# Tuning a minibinder against a hemerythrin-like protein

The binder covered a helical surface of a hemerythrin-like domain-containing protein from Gammaproteobacteria, where nonpolar and aromatic patches lie among threonines, glutamates and lysines. The 87-residue minibinder met it with two helices and several loop residues.

Target sequence: MMEEYDWLFHEHSIQEEMLEDCNEAANLLLWDECKETFNIMITMMKTHMALEEEVIYPAYERHPDLPQDPVKALRLEHDHLVQRFSDLYQILKKRNSEHLVSAIKLAILDLNHHHDKEEDFFPPMAGHLLLP

Starting binder: MPSPYKKNGEASNNLLAYLDVDNSKPDEPVVKIRVFLPKSVEDLFKPKSGKSEPVETITYTFPKDVSYEELYKAQLKAILAEKKKLQ

The predicted pose of the binder on its target:
């Protein structure tokens, strides 16, 4: 069913919403809440990325006649996002509210752009490729 | 049912749990979820440096028509439950 991929888009929205919640907590100086929300968000994000890297992307890649550069770019973006969030955590540990809020806003833009590419480009094709 | 996750050490650096599917009884597939959760948030960003014992192993029996969504949700639930125990 094409509706199976709605849950993937929903996961993207949850990640973005949790990052917004981290930003709000940081702005309010609620550091325990910020740290806990960040921890849960990164755990969910890594689990979601692992699904994409192990199941979704390979389903597309098994078709060598399809352009491979888009999926290669998405895999590279995963590495860049992980590094971005590692850097965010270092700022969070210092409890520098203005720096963290500014850095989170940039990370939200990167995450949204990455998710837009996946939602526009791959989930319809991957859904087609995953069906028996 | 094929396992959605590799078994040969080429698994994603983002994996926090492996799904081991035992299809030897095709009417009763068994999925073991082996959770490998780092002790700290900082360690979530580091590549794994070797084999380690799982923090928890949870065994489920699924119907043979289980979806990737159901397997993913079970995996995520196991990871988050284990993370909460470590707090």
């Amino acid at each position: 069913m094409m509706e199976e991929y709605d849950w993937l888009f929903h996961e993207h929205s949850i990640q973005e919403e949790m990052l917004e919640d981290c930003n709000e907590a940081a702005n309010l100086l609620l550091w325990d809440e910020c740290k806990e929300t960040f921890n849960i968000m990164i755990t969910m994000m890594k689990t979601h990325m692992a699904l994409e890297e192990e199941v979704i992307y390979p389903a597309y890649e098994r078709h060598p006649d399809l352009p491979q550069d888009p999926v290669k770019a998405l895999r590279l973006e995963h590495d860049h996002l992980v590094q971005r969030f590692s850097d965010l955590y270092q700022i969070l540990k210092k409890r520098n509210s203005e720096h963290l809020v500014s850095a989170i806003k940039l990370a939200i833009l990167d995450l949204n752009h990455h998710h837009d590419k996946e939602e526009d480009f791959f989930p319809p094709m991957a859904g087609h490729l995953l069906l028996p | 049912m094929p396992s959605p996750y590799k078994k040969n050490g080429e698994a994603s650096n983002n994996l926090l749990a492996y799904l081991d599917v035992d299809n030897s009884k095709p009417d009763e597939p068994v999925v073991k979820i082996r959770v490998f959760l780092p002790k700290s948030v900082e360690d979530l960003f580091k590549p794994k440096s070797g084999k380690s014992e799982p923090v928890e192993t949870i065994t489920y029996t699924f119907p043979k028509d289980v979806s990737y969504e159901e397997l993913y949700k079970a995996q995520l639930k196991a990871i988050l439950a284990e993370k909460k125990k470590l707090q």

All structures and binding effects here are computed and would need confirming by experiment. Each design was compared with the reference, the best binder up to that point. Substitutions are always in the binder, and target residues are labelled as such.

## 1. P4V + A11R

Both loop residues grazed target E54, and P4 also brushed target V55. The design ranked lower. V4 still grazed target E54, R11 found no lasting partner, and neighboring S12 lost target A50 and E53, including its hydrogen bond to the latter. The pair may have disturbed the loop's seating.

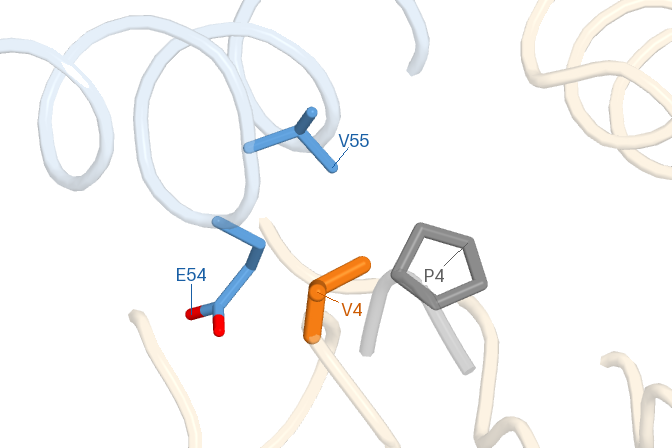
P4V near target E54 and V55, with the old side chain gray, the new one orange and target residues blue. Only one of the repeated predictions is pictured each time, with dashes for its possible hydrogen bonds; the description keeps to bonds found in a majority of the models.

## 2. K6N + L76E

Loop residue K6 skimmed target E54, while L76 in helix 2 lay against target M44 and T47. The ranking hardly moved, and the reference stayed. The binder took a different pose, with N6 skimming target M18 and I40 and E76 holding no contact. A carboxylate suits that largely nonpolar patch poorly, so the tie does not show that glutamate fits the original site.

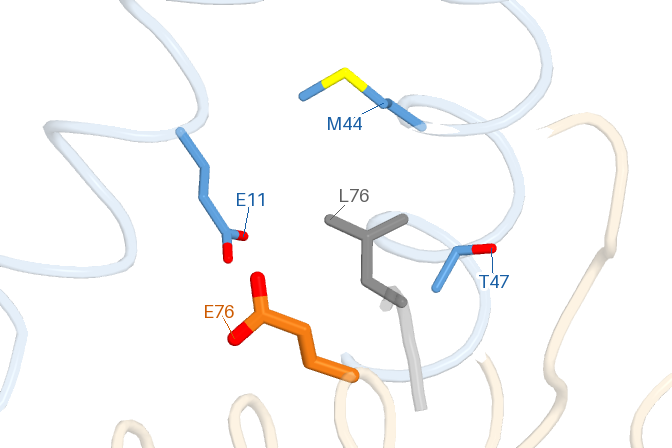
L76E with target E11, M44 and T47.

## 3. P4S + L15E

P4 lay at the edge of target E54 and V55, and loop residue L15 rested on target A50. This design ranked far lower and had no reliable pose. Placing a negative charge near target E54 may have hurt, as might loosening the loop by removing proline.

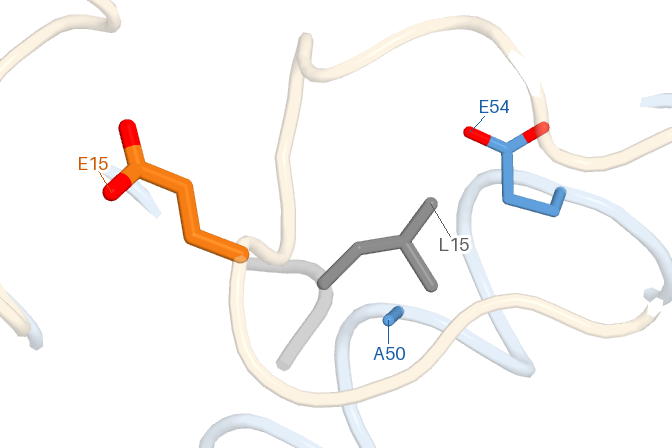
L15E overlaid on the reference pose, with target A50 and E54.

## 4. P4L + E69D

P4 made only its glancing contacts, and E69 in helix 2 leaned on target W7. The pair ranked far lower, and the binder could not be placed with confidence. Aspartate may be too short to cover the tryptophan, but the loop substitution could also be responsible.

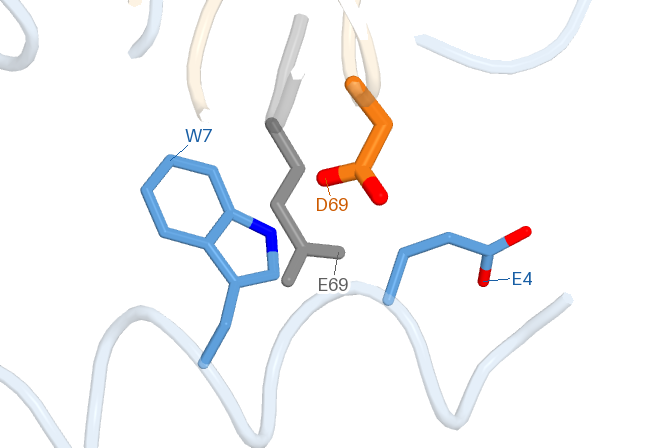
E69D overlaid on the reference pose, with target E4 and W7.

## 5. E42V + L44Y

In helix 1, E42 lay against target Y89 and formed a salt bridge with target K93. L44 touched target K46 and hydrogen-bonded to it through the backbone. The ranking fell steeply, with no dependable pose. Valine cannot make the salt bridge and tyrosine adds bulk, so either could have contributed.

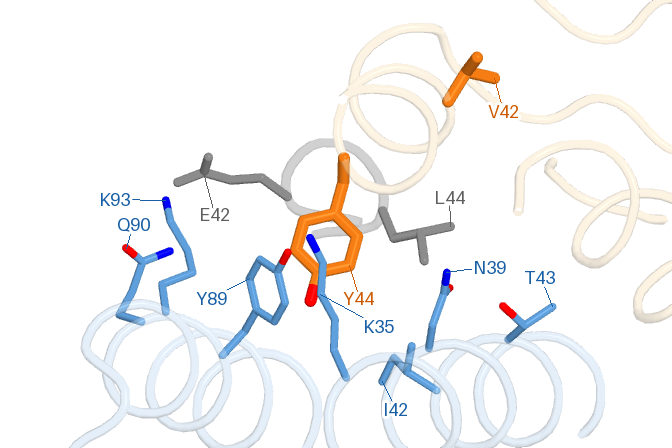
E42V + L44Y overlaid on the reference pose, with target residues including N39, I42, Y89 and K93.

## 6. A11H + E69K

A11 had only a slight contact with target E54, and E69 rested on target W7. The design ranked level with the reference and was not kept. H11 hydrogen-bonded to target E54, and K69 still covered target W7, suggesting that a long side chain serves there with either charge. Binder Y5 gained target V55 while Q87 lost its hydrogen bond to target E36, so gains and losses may have cancelled.

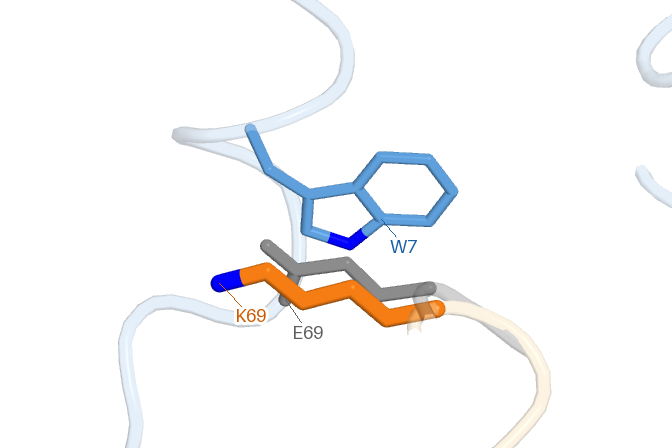
E69K beside target W7.

## 7. E42M

This substitution replaced only the glutamate that touched target Y89 and paired with target K93. It ranked far lower, leaving no credible pose. Methionine offers similar reach without charge, which points to the salt bridge as the important feature.

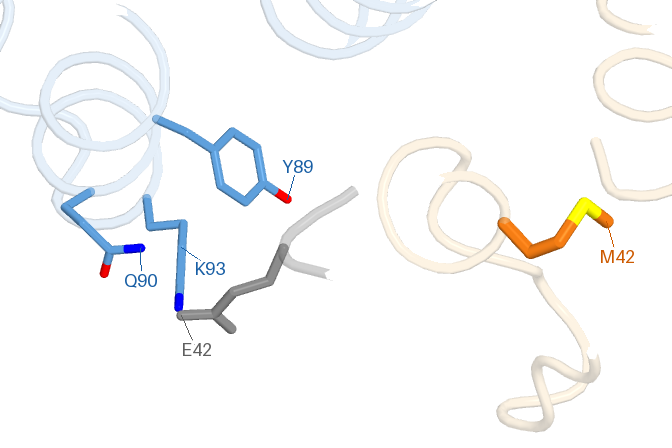
E42M overlaid on the reference pose, with target Y89, Q90 and K93.

## 8. P29K

P29, in strand 2, had no persistent contact with the target. The design ranked higher and became the reference. K29 made no lasting contact either, so the interface does not explain the gain. Restoring a backbone NH to the strand, or adding positive charge opposite an acidic target, might have helped.

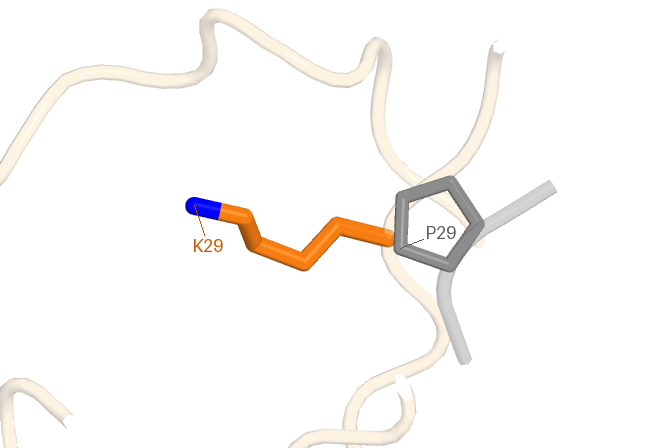
P29K, with no target residue close enough to draw.

## 9. F45A + Y72W

F45 in helix 1 nestled among target F38, I42, F85 and S86. Y72 in helix 2 touched target W7, E11, T47, H48 and L51, and hydrogen-bonded to that glutamate. Replacing both ranked far lower and gave no trustworthy pose. Alanine would leave a hydrophobic patch uncovered, while tryptophan is larger than tyrosine and lacks its hydroxyl. Their effects could not be separated.

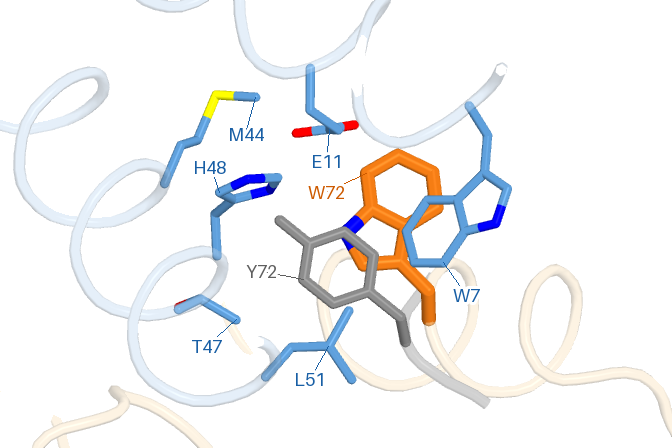
Y72W overlaid on the reference pose, with target W7, E11, M44, T47, H48 and L51.

## 10. V41T + F45Q

V41 in helix 1 met target N39 and Y89, one turn from F45 and its mostly nonpolar site. The design ranked far lower, and its placement was uncertain. Both substitutions put polar groups where hydrocarbon had been, probably making burial less favorable.

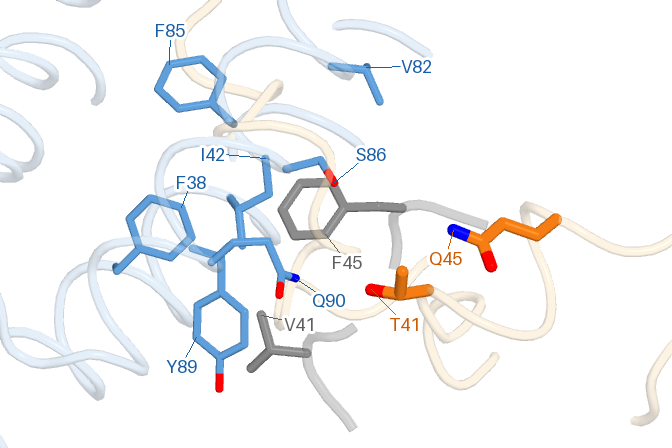
V41T + F45Q overlaid on the reference pose, with target residues including F38, I42, F85 and Y89.

## 11. K48N + D65N

Neither loop residue was in regular contact with the target. Together the substitutions ranked higher and joined P29K in the reference. Neither asparagine engaged the target, so contacts offer no explanation, and neither can be credited alone.

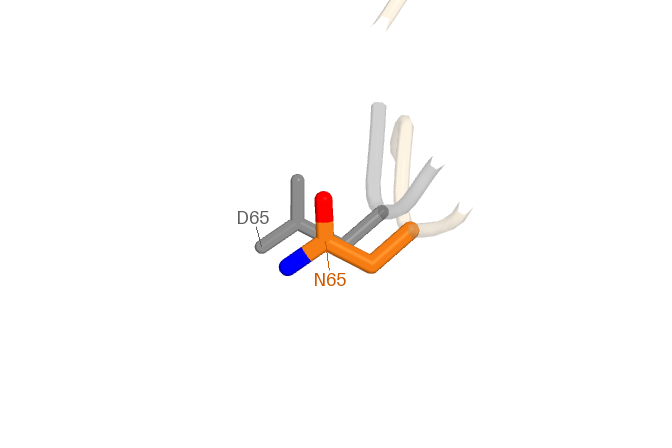
D65N, with no target residue near enough to show.

## 12. Y5F + Y18F

Loop residue Y5 lay on target E54, while Y18 in strand 1 had no stable target partner. The ranking was essentially unchanged, and neither substitution was kept. The pose shifted, bringing F5 onto target T43, M44 and T47, and F18 onto target A50. Binder K7 gained a salt bridge to target E33 and N8 a backbone hydrogen bond to target E36, but S12 lost target A50 and E53. One set of contacts seems to have been traded for another.

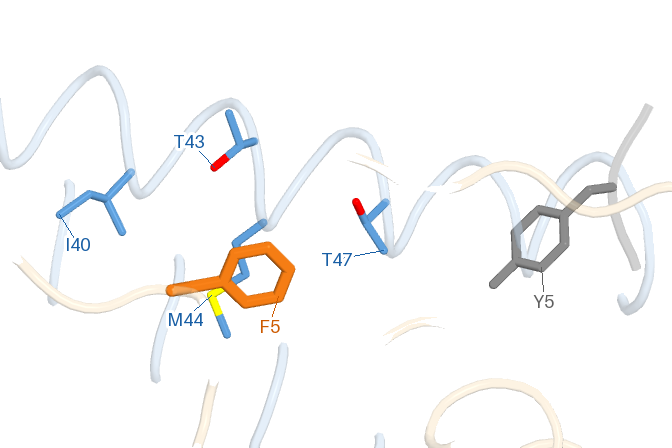
Y5F with target I40, T43, M44 and T47, the old binder overlaid on the new pose.

## 13. E42Y

E42 still bridged to target K93 beside target Y89. With tyrosine there, the design ranked far lower and lacked a convincing pose. Valine, methionine and tyrosine differ in shape but all lack the carboxylate, strengthening the inference that charge matters here.

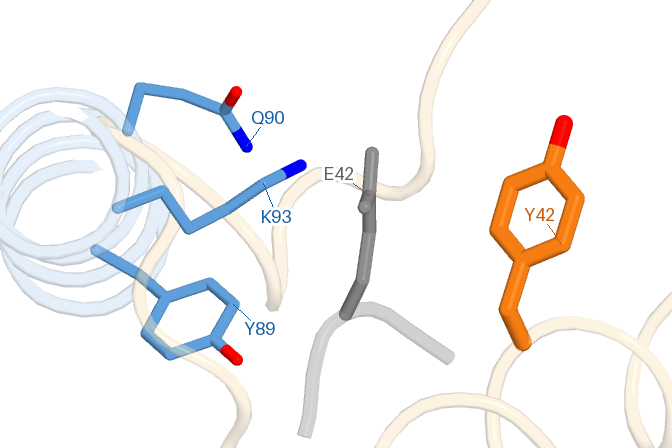
E42Y overlaid on the reference pose, with target Y89, Q90 and K93.

## 14. Y5F

On its own, this substitution removed the hydroxyl from the ring resting on target E54. It tied with the reference and was set aside. F5 lay on target L51 instead, and binder P4 settled against target V55. The hydroxyl appeared dispensable.

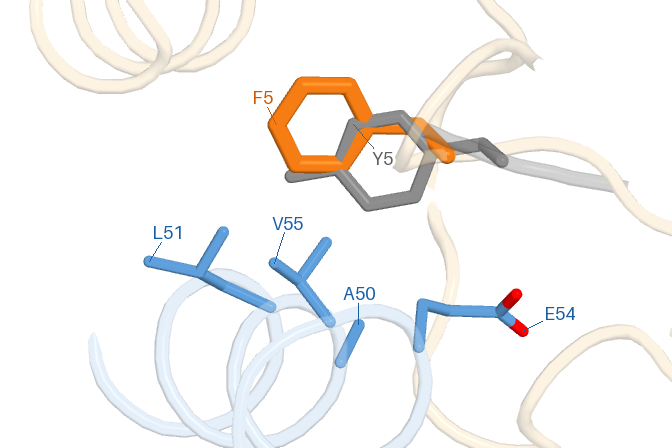
Y5F with target A50, L51, E54 and V55.

## 15. Y18F

Y18, which had no enduring target contact, was now changed alone. The design ranked about the same, so the reference stood. The pose shifted, with F18 on target A50, binder Y5 on target I40, T43 and M44, and S12 parted from target A50 and E53. Y18F was thus enough for a rearrangement like that in design 12, perhaps because the less polar ring favors the alanine.

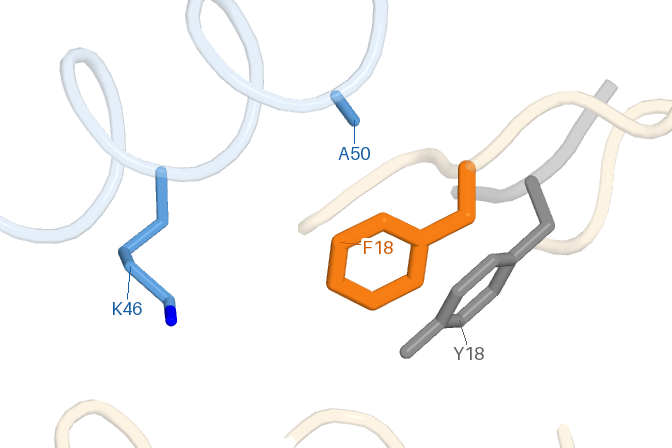
Y18F with target K46 and A50, the old binder overlaid on the new pose.

## 16. L16F

Loop residue L16 sat against target T43 and K46. The ranking held steady, and the substitution was not adopted. In a shifted pose, F16 kept only target K46. Binder Y5 moved onto target T43 and M44 and hydrogen-bonded to target T47, possibly offsetting the loss of S12's contacts with target A50 and E53.

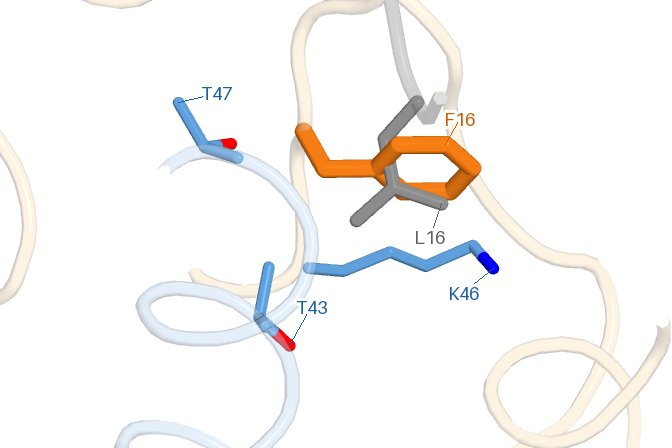
L16F with target T43, K46 and T47.

## The final design

The best binder was design 11, carrying P29K + K48N + D65N. It ranked higher than the start and had a confidently predicted interface, although none of the three residues held a contact with the target.

Final binder: MPSPYKKNGEASNNLLAYLDVDNSKPDEKVVKIRVFLPKSVEDLFKPNSGKSEPVETITYTFPKNVSYEELYKAQLKAILAEKKKLQ

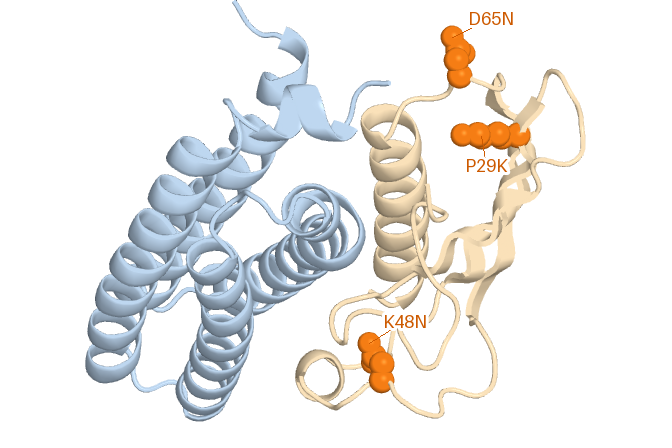
The final complex, with the target pale blue, the binder pale orange and the changed side chains as orange spheres.

## What this target wants

The predictions most clearly favor glutamate at binder position 42, facing target K93. They also favor keeping nonpolar V41 and aromatic F45 against the patch around target F38, I42, F85 and Y89, and Y72 against target W7 and E11, although these were only changed in pairs.

In the modelled interface, L76 and I79 cover target T47, and a long side chain at 69 rests on target W7. Polar residues supply hydrogen bonds: S12 to target E53 and E54, N14 to target K46 and E53, and K83 to target N39 and T43.

The predictions argue against neutralizing position 42 or making the 41 and 45 pair polar, and suggest caution with P4, since every design that changed it ranked lower. Phenylalanine at 5, 16 or 18 rearranged contacts without improving predicted binding. The favored route was to preserve the interface and vary positions outside it.